Student: A phenylalanine on one of the target's strands sits amid the site, with a tryptophan and several glutamates nearby. The target is a bacterial HTH MerR-type domain-containing protein, and the binder is a nanobody.

Target: MAPNLTHRWAFIMKTTSEVVNEVGIPRQKLYYLEQKAFVKPETERRGEKTFRFYPDREVEKIRAIWKYLRQGFRYRAAYERALEELKQPRLL

Starting nanobody: QVQLQESGGGLVAAGGSLRLSCAASGNTSSRLPMGWYRQAPGKERELVASITSQGYTMYADSVKGRFTISRDNAKNTVYLAMASLKPEDTAVYYCAAFRFVRIGSGTFARDDDAYWGQGTQVTVSS

Tutor: That is the target's Phe11, numbering each chain sequentially rather than by an antibody scheme. Every structure and outcome here is computed, with no experiment behind it. Mutations are always in the binder, and each candidate is compared with the parent sequence, the best design so far.

Student: What does Ser50Val do in CDR2?

Tutor: It comes out ahead in the prediction and joins the parent sequence. Serine and valine both lie against the target's Phe11, and the greasier valine may suit that ring better, though the binder also settles a little differently.

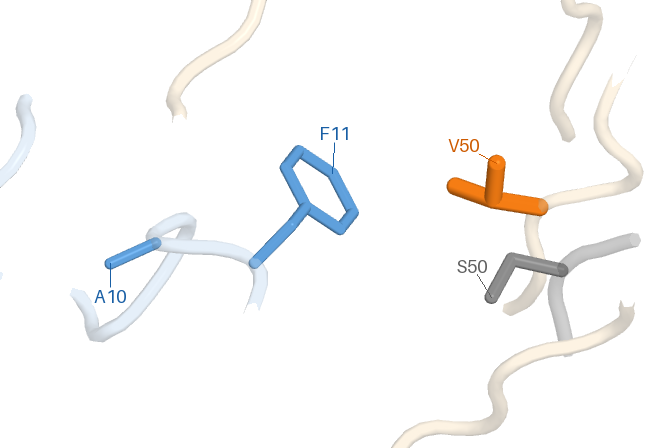
Ser50Val beside the target's Ala10 and Phe11, with the old side chain gray, the new one orange and target residues blue. Only one of the repeated predictions is pictured each time, with dashes for its possible hydrogen bonds; only those that persist from model to model count as bonds in the text.

Student: How about Thr57Leu in CDR2, with Gly104Asn and Ser105Asp in CDR3?

Tutor: This candidate falls far behind, with no reliable placement predicted. In the parent, Thr57 has a backbone hydrogen bond to the target's Arg57, while Gly104 skims the target's Glu18 and Ser105 hydrogen-bonds to it. Aspartate could repel that glutamate, but no mutation is isolated.

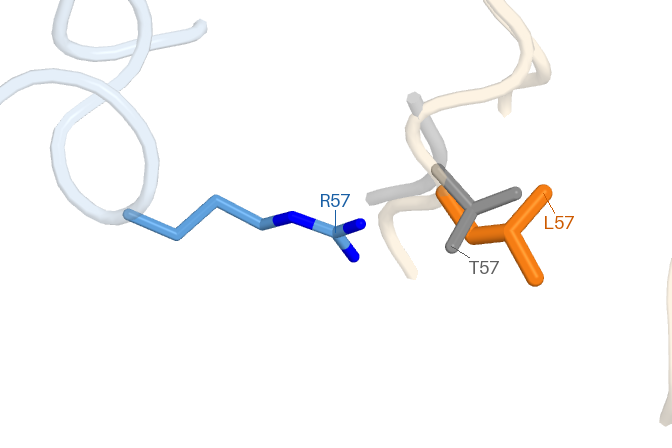
Thr57Leu near the target's Arg57.

Student: And Phe108Tyr in CDR3?

Tutor: A weaker binder is expected. Either ring rests against the target's Met13 and Phe53, and the backbone pairing with Phe11 survives. The binder's Gly106 loses a hydrogen bond to the target's Glu18, but other contacts appear, so the cause is unclear.

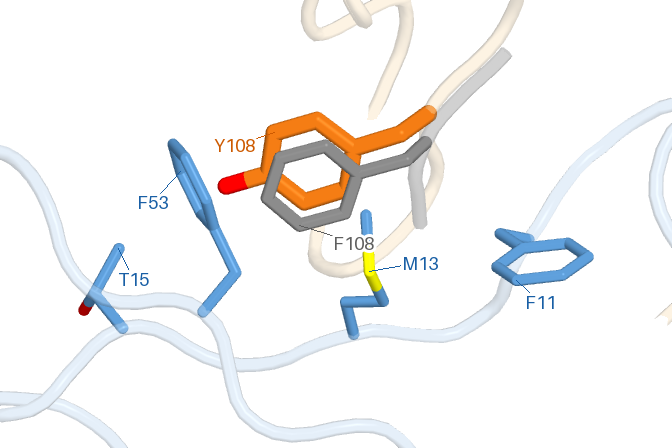
Phe108Tyr with the target's Phe11, Met13, Thr15 and Phe53.

Student: What about Asp112Leu, further along CDR3?

Tutor: It comes out behind in the prediction. Aspartate only grazes the target's Ala2, whereas leucine leans on its Thr6. The binder moves, trading contacts around the target's Phe11, Glu42 and Glu44, and the new hydrophobic contact apparently doesn't pay for the rearrangement.

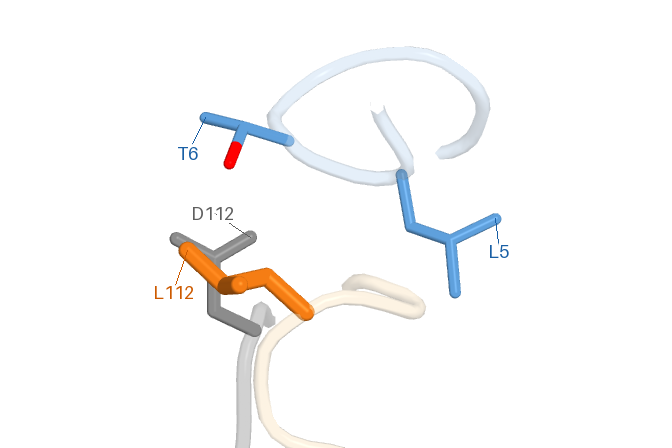
Asp112Leu near the target's Leu5 and Thr6, with the old binder superimposed on the new pose.

Student: How does Arg110Tyr fare in the same loop?

Tutor: It is expected to be a weaker binder, and its position on the target becomes uncertain. Arginine merely brushes the target's Trp9 and Phe11, so lost contacts explain little.

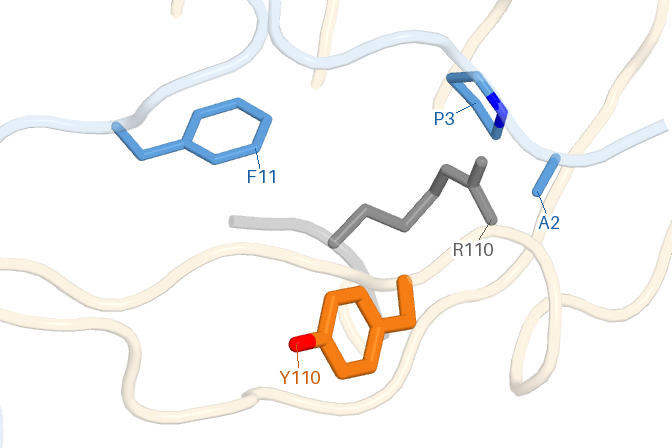
Arg110Tyr overlaid on the earlier design's pose, near the target's Ala2, Pro3 and Phe11.

Student: Suppose we combine Leu32Arg in CDR1, Gln54Asn in CDR2 and Asp112Leu?

Tutor: That is expected to be a stronger binder, and all three mutations carry forward. Leu32 has no lasting contact, while arginine just reaches the target's strand from Glu42 to Glu44, an acidic stretch that may welcome it. Position 54 leaves the target's Glu42, and the shorter asparagine hydrogen-bonds to the Lys40 backbone and Glu58.

As the binder repositions, its Ser30 bonds to the target's Arg45 backbone and its Arg31 forms a salt bridge with the target's Glu34. Leu112 holds no steady contact and sets the design back when tried alone, so the gain probably needs one or both of its companions.

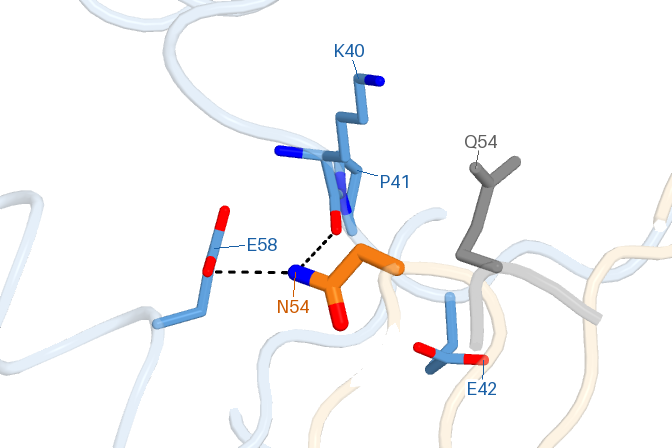
Gln54Asn among the target's Lys40, Pro41, Glu42 and Glu58.

Student: What if we now go back with Val50Ser?

Tutor: The prediction puts it far behind. Valine now touches the target's Trp9 as well as Phe11, and serine keeps only Phe11. The binder's Asp111 also loses its backbone pairing with Trp9, and Asn54 its bond to the target's Glu58. Valine seems to support this particular arrangement.

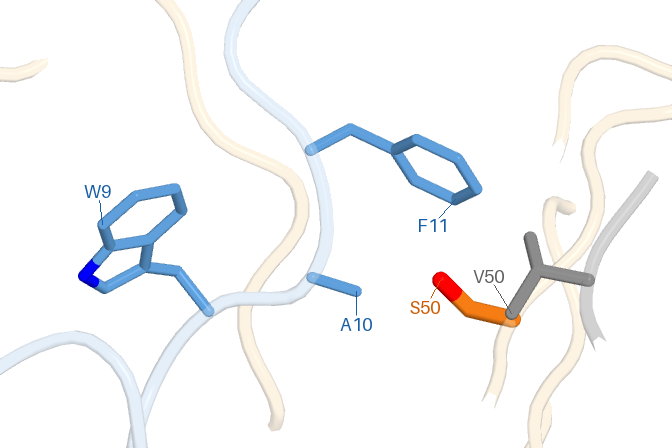
Val50Ser beside the target's Trp9, Ala10 and Phe11.

Student: What happens with Asp111Tyr in CDR3?

Tutor: A much weaker binder is predicted. Aspartate lies against the target's Trp9 and pairs with it backbone to backbone, while tyrosine finds no lasting partner. The ring may not fit this arrangement of the loop.

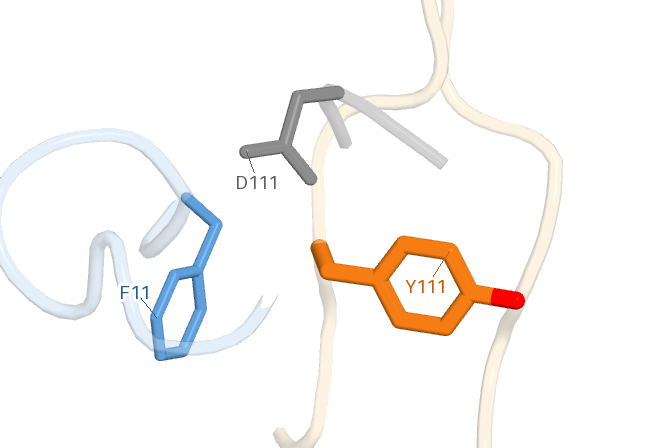
Asp111Tyr near the target's Phe11, with the old binder superimposed on the new pose.

Student: And Arg110Gly, next door?

Tutor: It lands far behind in the prediction, without a dependable docked position. Arginine rests against the target's Ala10 in this parent. Glycine removes that side chain and may loosen the loop.

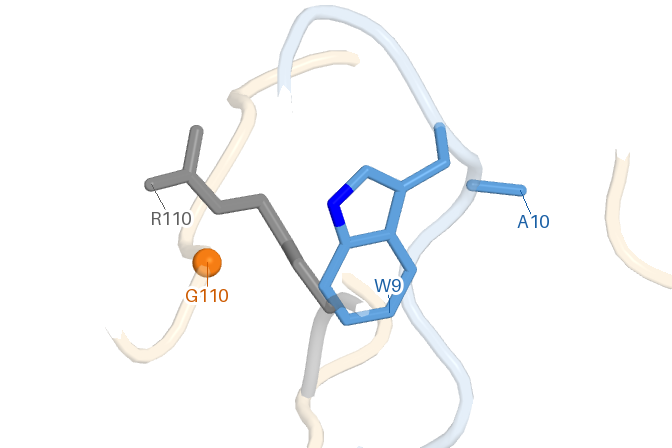
Arg110Gly beside the target's Trp9 and Ala10.

Student: What of Asn54His and Met58Val in CDR2, plus Asp111Thr?

Tutor: Together they are expected to bind much more weakly. Histidine stays against the target's Lys40 and bonds to the Pro41 backbone, but lacks asparagine's link to Glu58. Valine gives up methionine's contact with the target's Trp9, and threonine bonds to the Phe11 backbone instead of Trp9. The binder shifts, its Tyr56 losing the bond to the target's Glu58 and its Arg102 the salt bridge to Glu18. Any of these losses could matter.

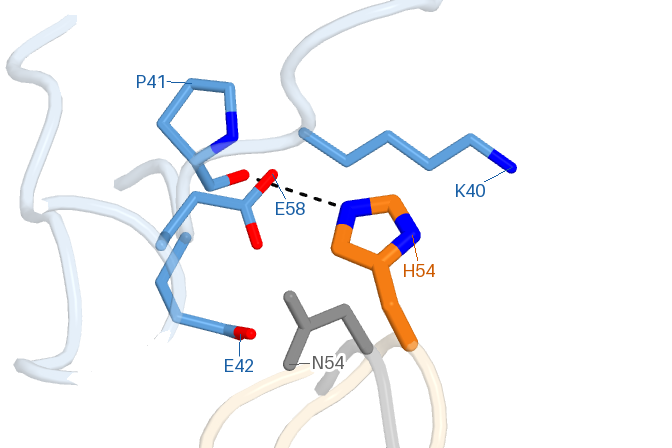
Asn54His with the target's Lys40, Pro41, Glu42 and Glu58.

Student: How do Val50Ser, Arg110Gly and Asp111Ser do together?

Tutor: They come out far ahead in the prediction and make the new parent sequence. Ser50 keeps the target's Phe11 but lets go of Trp9, and Gly110 only skims the target from Arg8 to Ala10. Ser111 pairs its backbone with the target's Arg8, where aspartate pairs with Trp9. The binder's Met58 and Phe98 gain contact with the target's Ala10, and its Tyr56 with Pro55.

Val50Ser and Arg110Gly each fall far behind alone, so context matters. Small residues may let CDR3 line up differently along the target's strand, but Asp111Ser is never tested alone and can't take sole credit.

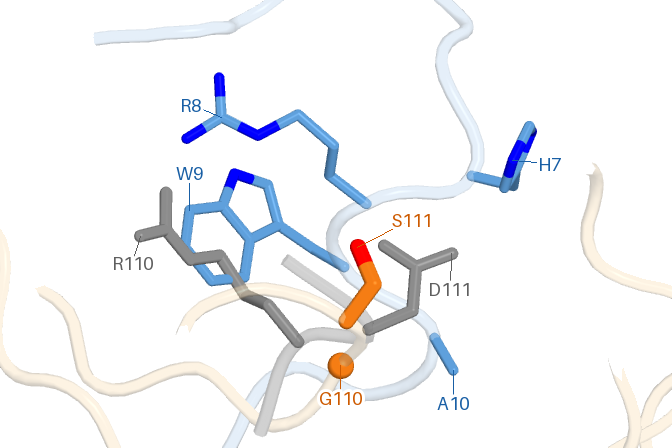
Asp111Ser and Arg110Gly along the target's His7, Arg8, Trp9 and Ala10.

Student: What about Ile51Phe and Tyr56Phe in CDR2, with Phe98Ser in CDR3?

Tutor: This candidate trails far behind, and the prediction can't settle where it sits. Ile51 hardly reaches the target's Phe11, but Phe98 covers both Ala10 and Phe11. Tyr56 nestles among the target's Pro55, Arg57, Glu58, Leu91 and Leu92, hydrogen-bonding to Glu58. Losing its hydroxyl or the ring at 98 could be costly, as could extra bulk at 51.

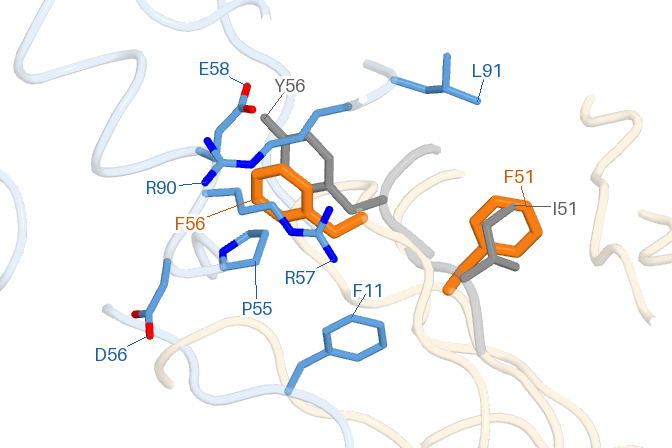
Tyr56Phe and Ile51Phe overlaid on the earlier design's pose, near the target's Phe11, Pro55, Arg57, Glu58 and Leu91.

Student: And Ser29Gly, Ser53Arg and Gly110Lys, one in each CDR?

Tutor: Expect a much weaker binder. Ser29 has only slight contact to lose, and Lys110 gains contact with the target's Arg8. Ser53, however, hydrogen-bonds to the target's Glu42 through backbone and side chain, whereas arginine scarcely reaches it despite the opposite charge. The binder moves, and its Ser30 and Arg31 lose bonds, including the salt bridge to the target's Glu34. Close fit may matter more than charge at 53.

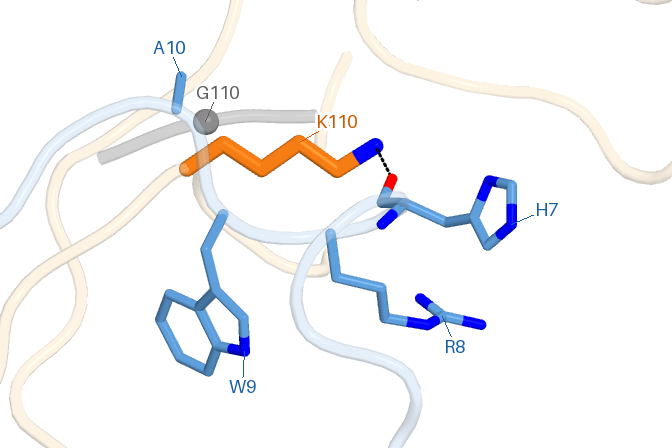
Gly110Lys beside the target's His7, Arg8, Trp9 and Ala10.

Student: What do Thr52Gly, Ser53Lys and Met58Gly do to CDR2?

Tutor: They put the design far behind, with no trustworthy complex predicted. Thr52 touches the target's Phe11 and Pro55, and Met58 its Ala10 and Phe11. Glycines would strip that nonpolar cover, while lysine replaces the serine bonded to the target's Glu42. These effects can't be separated.

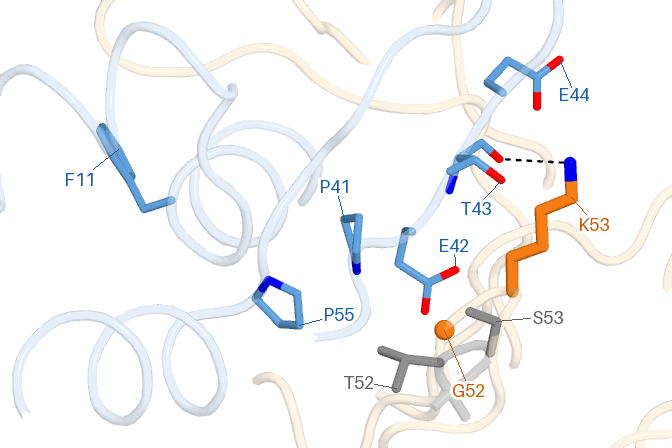
Ser53Lys and Thr52Gly near the target's Phe11, Glu42, Glu44 and Pro55.

Student: How about Ser53Leu, with Phe100Asp and Val101Leu in CDR3?

Tutor: Predicted binding is much weaker, and the binder docks differently. Leu53 loses serine's bonds to the target's Glu42. Phe100 spans the target's Met13, Glu42, Glu44 and Phe53, whereas aspartate sits close to Glu44, where repulsion is likely. Position 101 goes from brushing the target's Trp9 to touching Phe53 and making a backbone bond to Glu44, evidently too little compensation.

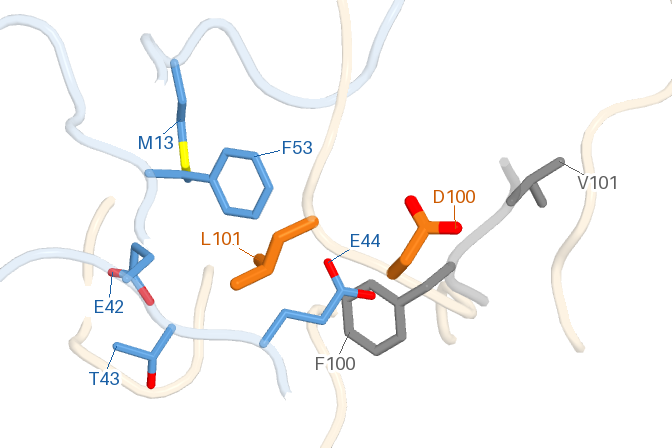
Phe100Asp and Val101Leu near the target's Met13, Glu42, Glu44 and Phe53, with the old binder superimposed on the new pose.

Student: Where do Asn54Leu, Tyr56Leu and Ser111Tyr land?

Tutor: Far behind the parent sequence in the prediction. Leu54 still touches the target's Lys40, and Leu56 its Phe11, Pro55 and Arg57, but neither side chain can hydrogen-bond, and both links to Glu58 vanish. The binder's Arg31 also nears the like-charged Lys40. Tyr111 keeps the backbone pairing with the target's Arg8 and adds contact there, so I suspect CDR2.

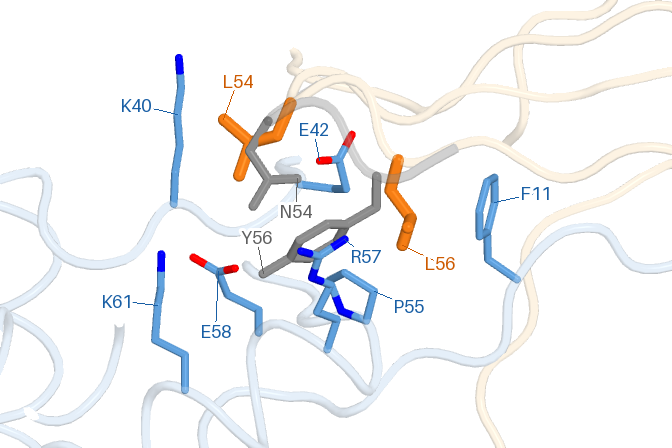
Tyr56Leu and Asn54Leu among the target's Phe11, Lys40, Pro55, Arg57 and Glu58.

Student: And Arg32Ser, Ser53Asn and Tyr56Thr?

Tutor: This candidate is expected to be a far weaker binder. Ser32 hydrogen-bonds to the target's Glu42 and Glu44 but forfeits arginine's salt bridge to Glu44. Asn53 keeps only the backbone bond to Glu42. Thr56 touches the target's Phe11, abandoning tyrosine's niche around Glu58. The binder slides, and its Arg31 loses the target's Glu34, so the damage may be shared.

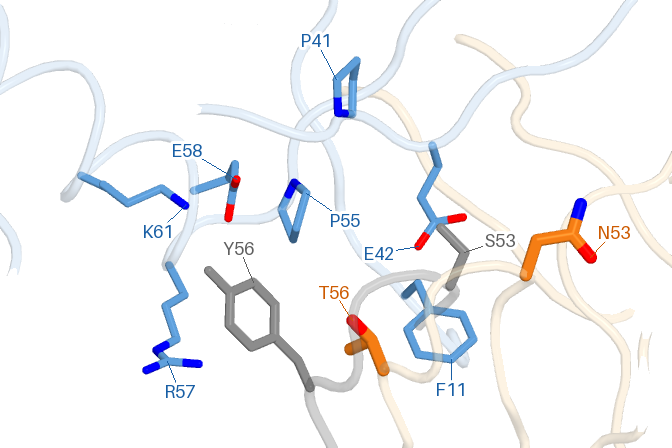
Tyr56Thr and Ser53Asn near the target's Phe11, Glu42, Pro55, Arg57 and Glu58.

Student: Which design is best overall?

Tutor: The one with Leu32Arg, Gln54Asn, Arg110Gly, Asp111Ser and Asp112Leu, and serine restored at 50. It comes out far ahead of the start, with a confidently predicted interface.

Final nanobody: QVQLQESGGGLVAAGGSLRLSCAASGNTSSRRPMGWYRQAPGKERELVASITSNGYTMYADSVKGRFTISRDNAKNTVYLAMASLKPEDTAVYYCAAFRFVRIGSGTFAGSLDAYWGQGTQVTVSS

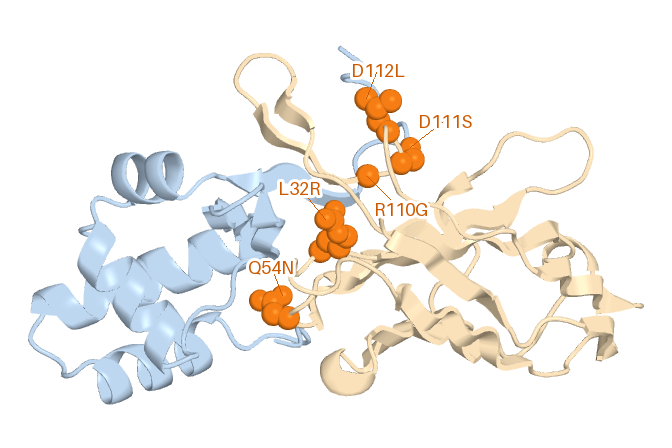
The final complex, with the target pale blue, the binder pale orange and side chains that differ from the start as orange spheres.

Student: So what does this target want from a binder?

Tutor: The predictions favor nonpolar cover for the target's Ala10, Phe11, Met13 and Phe53, supplied by the binder's Pro33, Thr52, Met58, Phe98 and Phe100. They favor CDR3 pairing its backbone with the target between Arg8 and Met13, through Thr107, Ala109 and Ser111. Small residues at 50, 110 and 111 work as a set, in a design where the binder's Ile103, Phe108 and Leu112 surround the target's Trp9.

The target's glutamates take specific partners: arginines at binder positions 31, 32 and 102 for Glu34, Glu44 and Glu18, a compact Ser53 for Glu42, and Asn54 and Tyr56 for Glu58.

The predictions disfavor acidic side chains facing those glutamates, larger residues at 53, loss of hydrogen bonding at 54 and 56, and removal of the nonpolar cover. Most of those warnings come from combined mutations, so the blame on any single position remains an inference.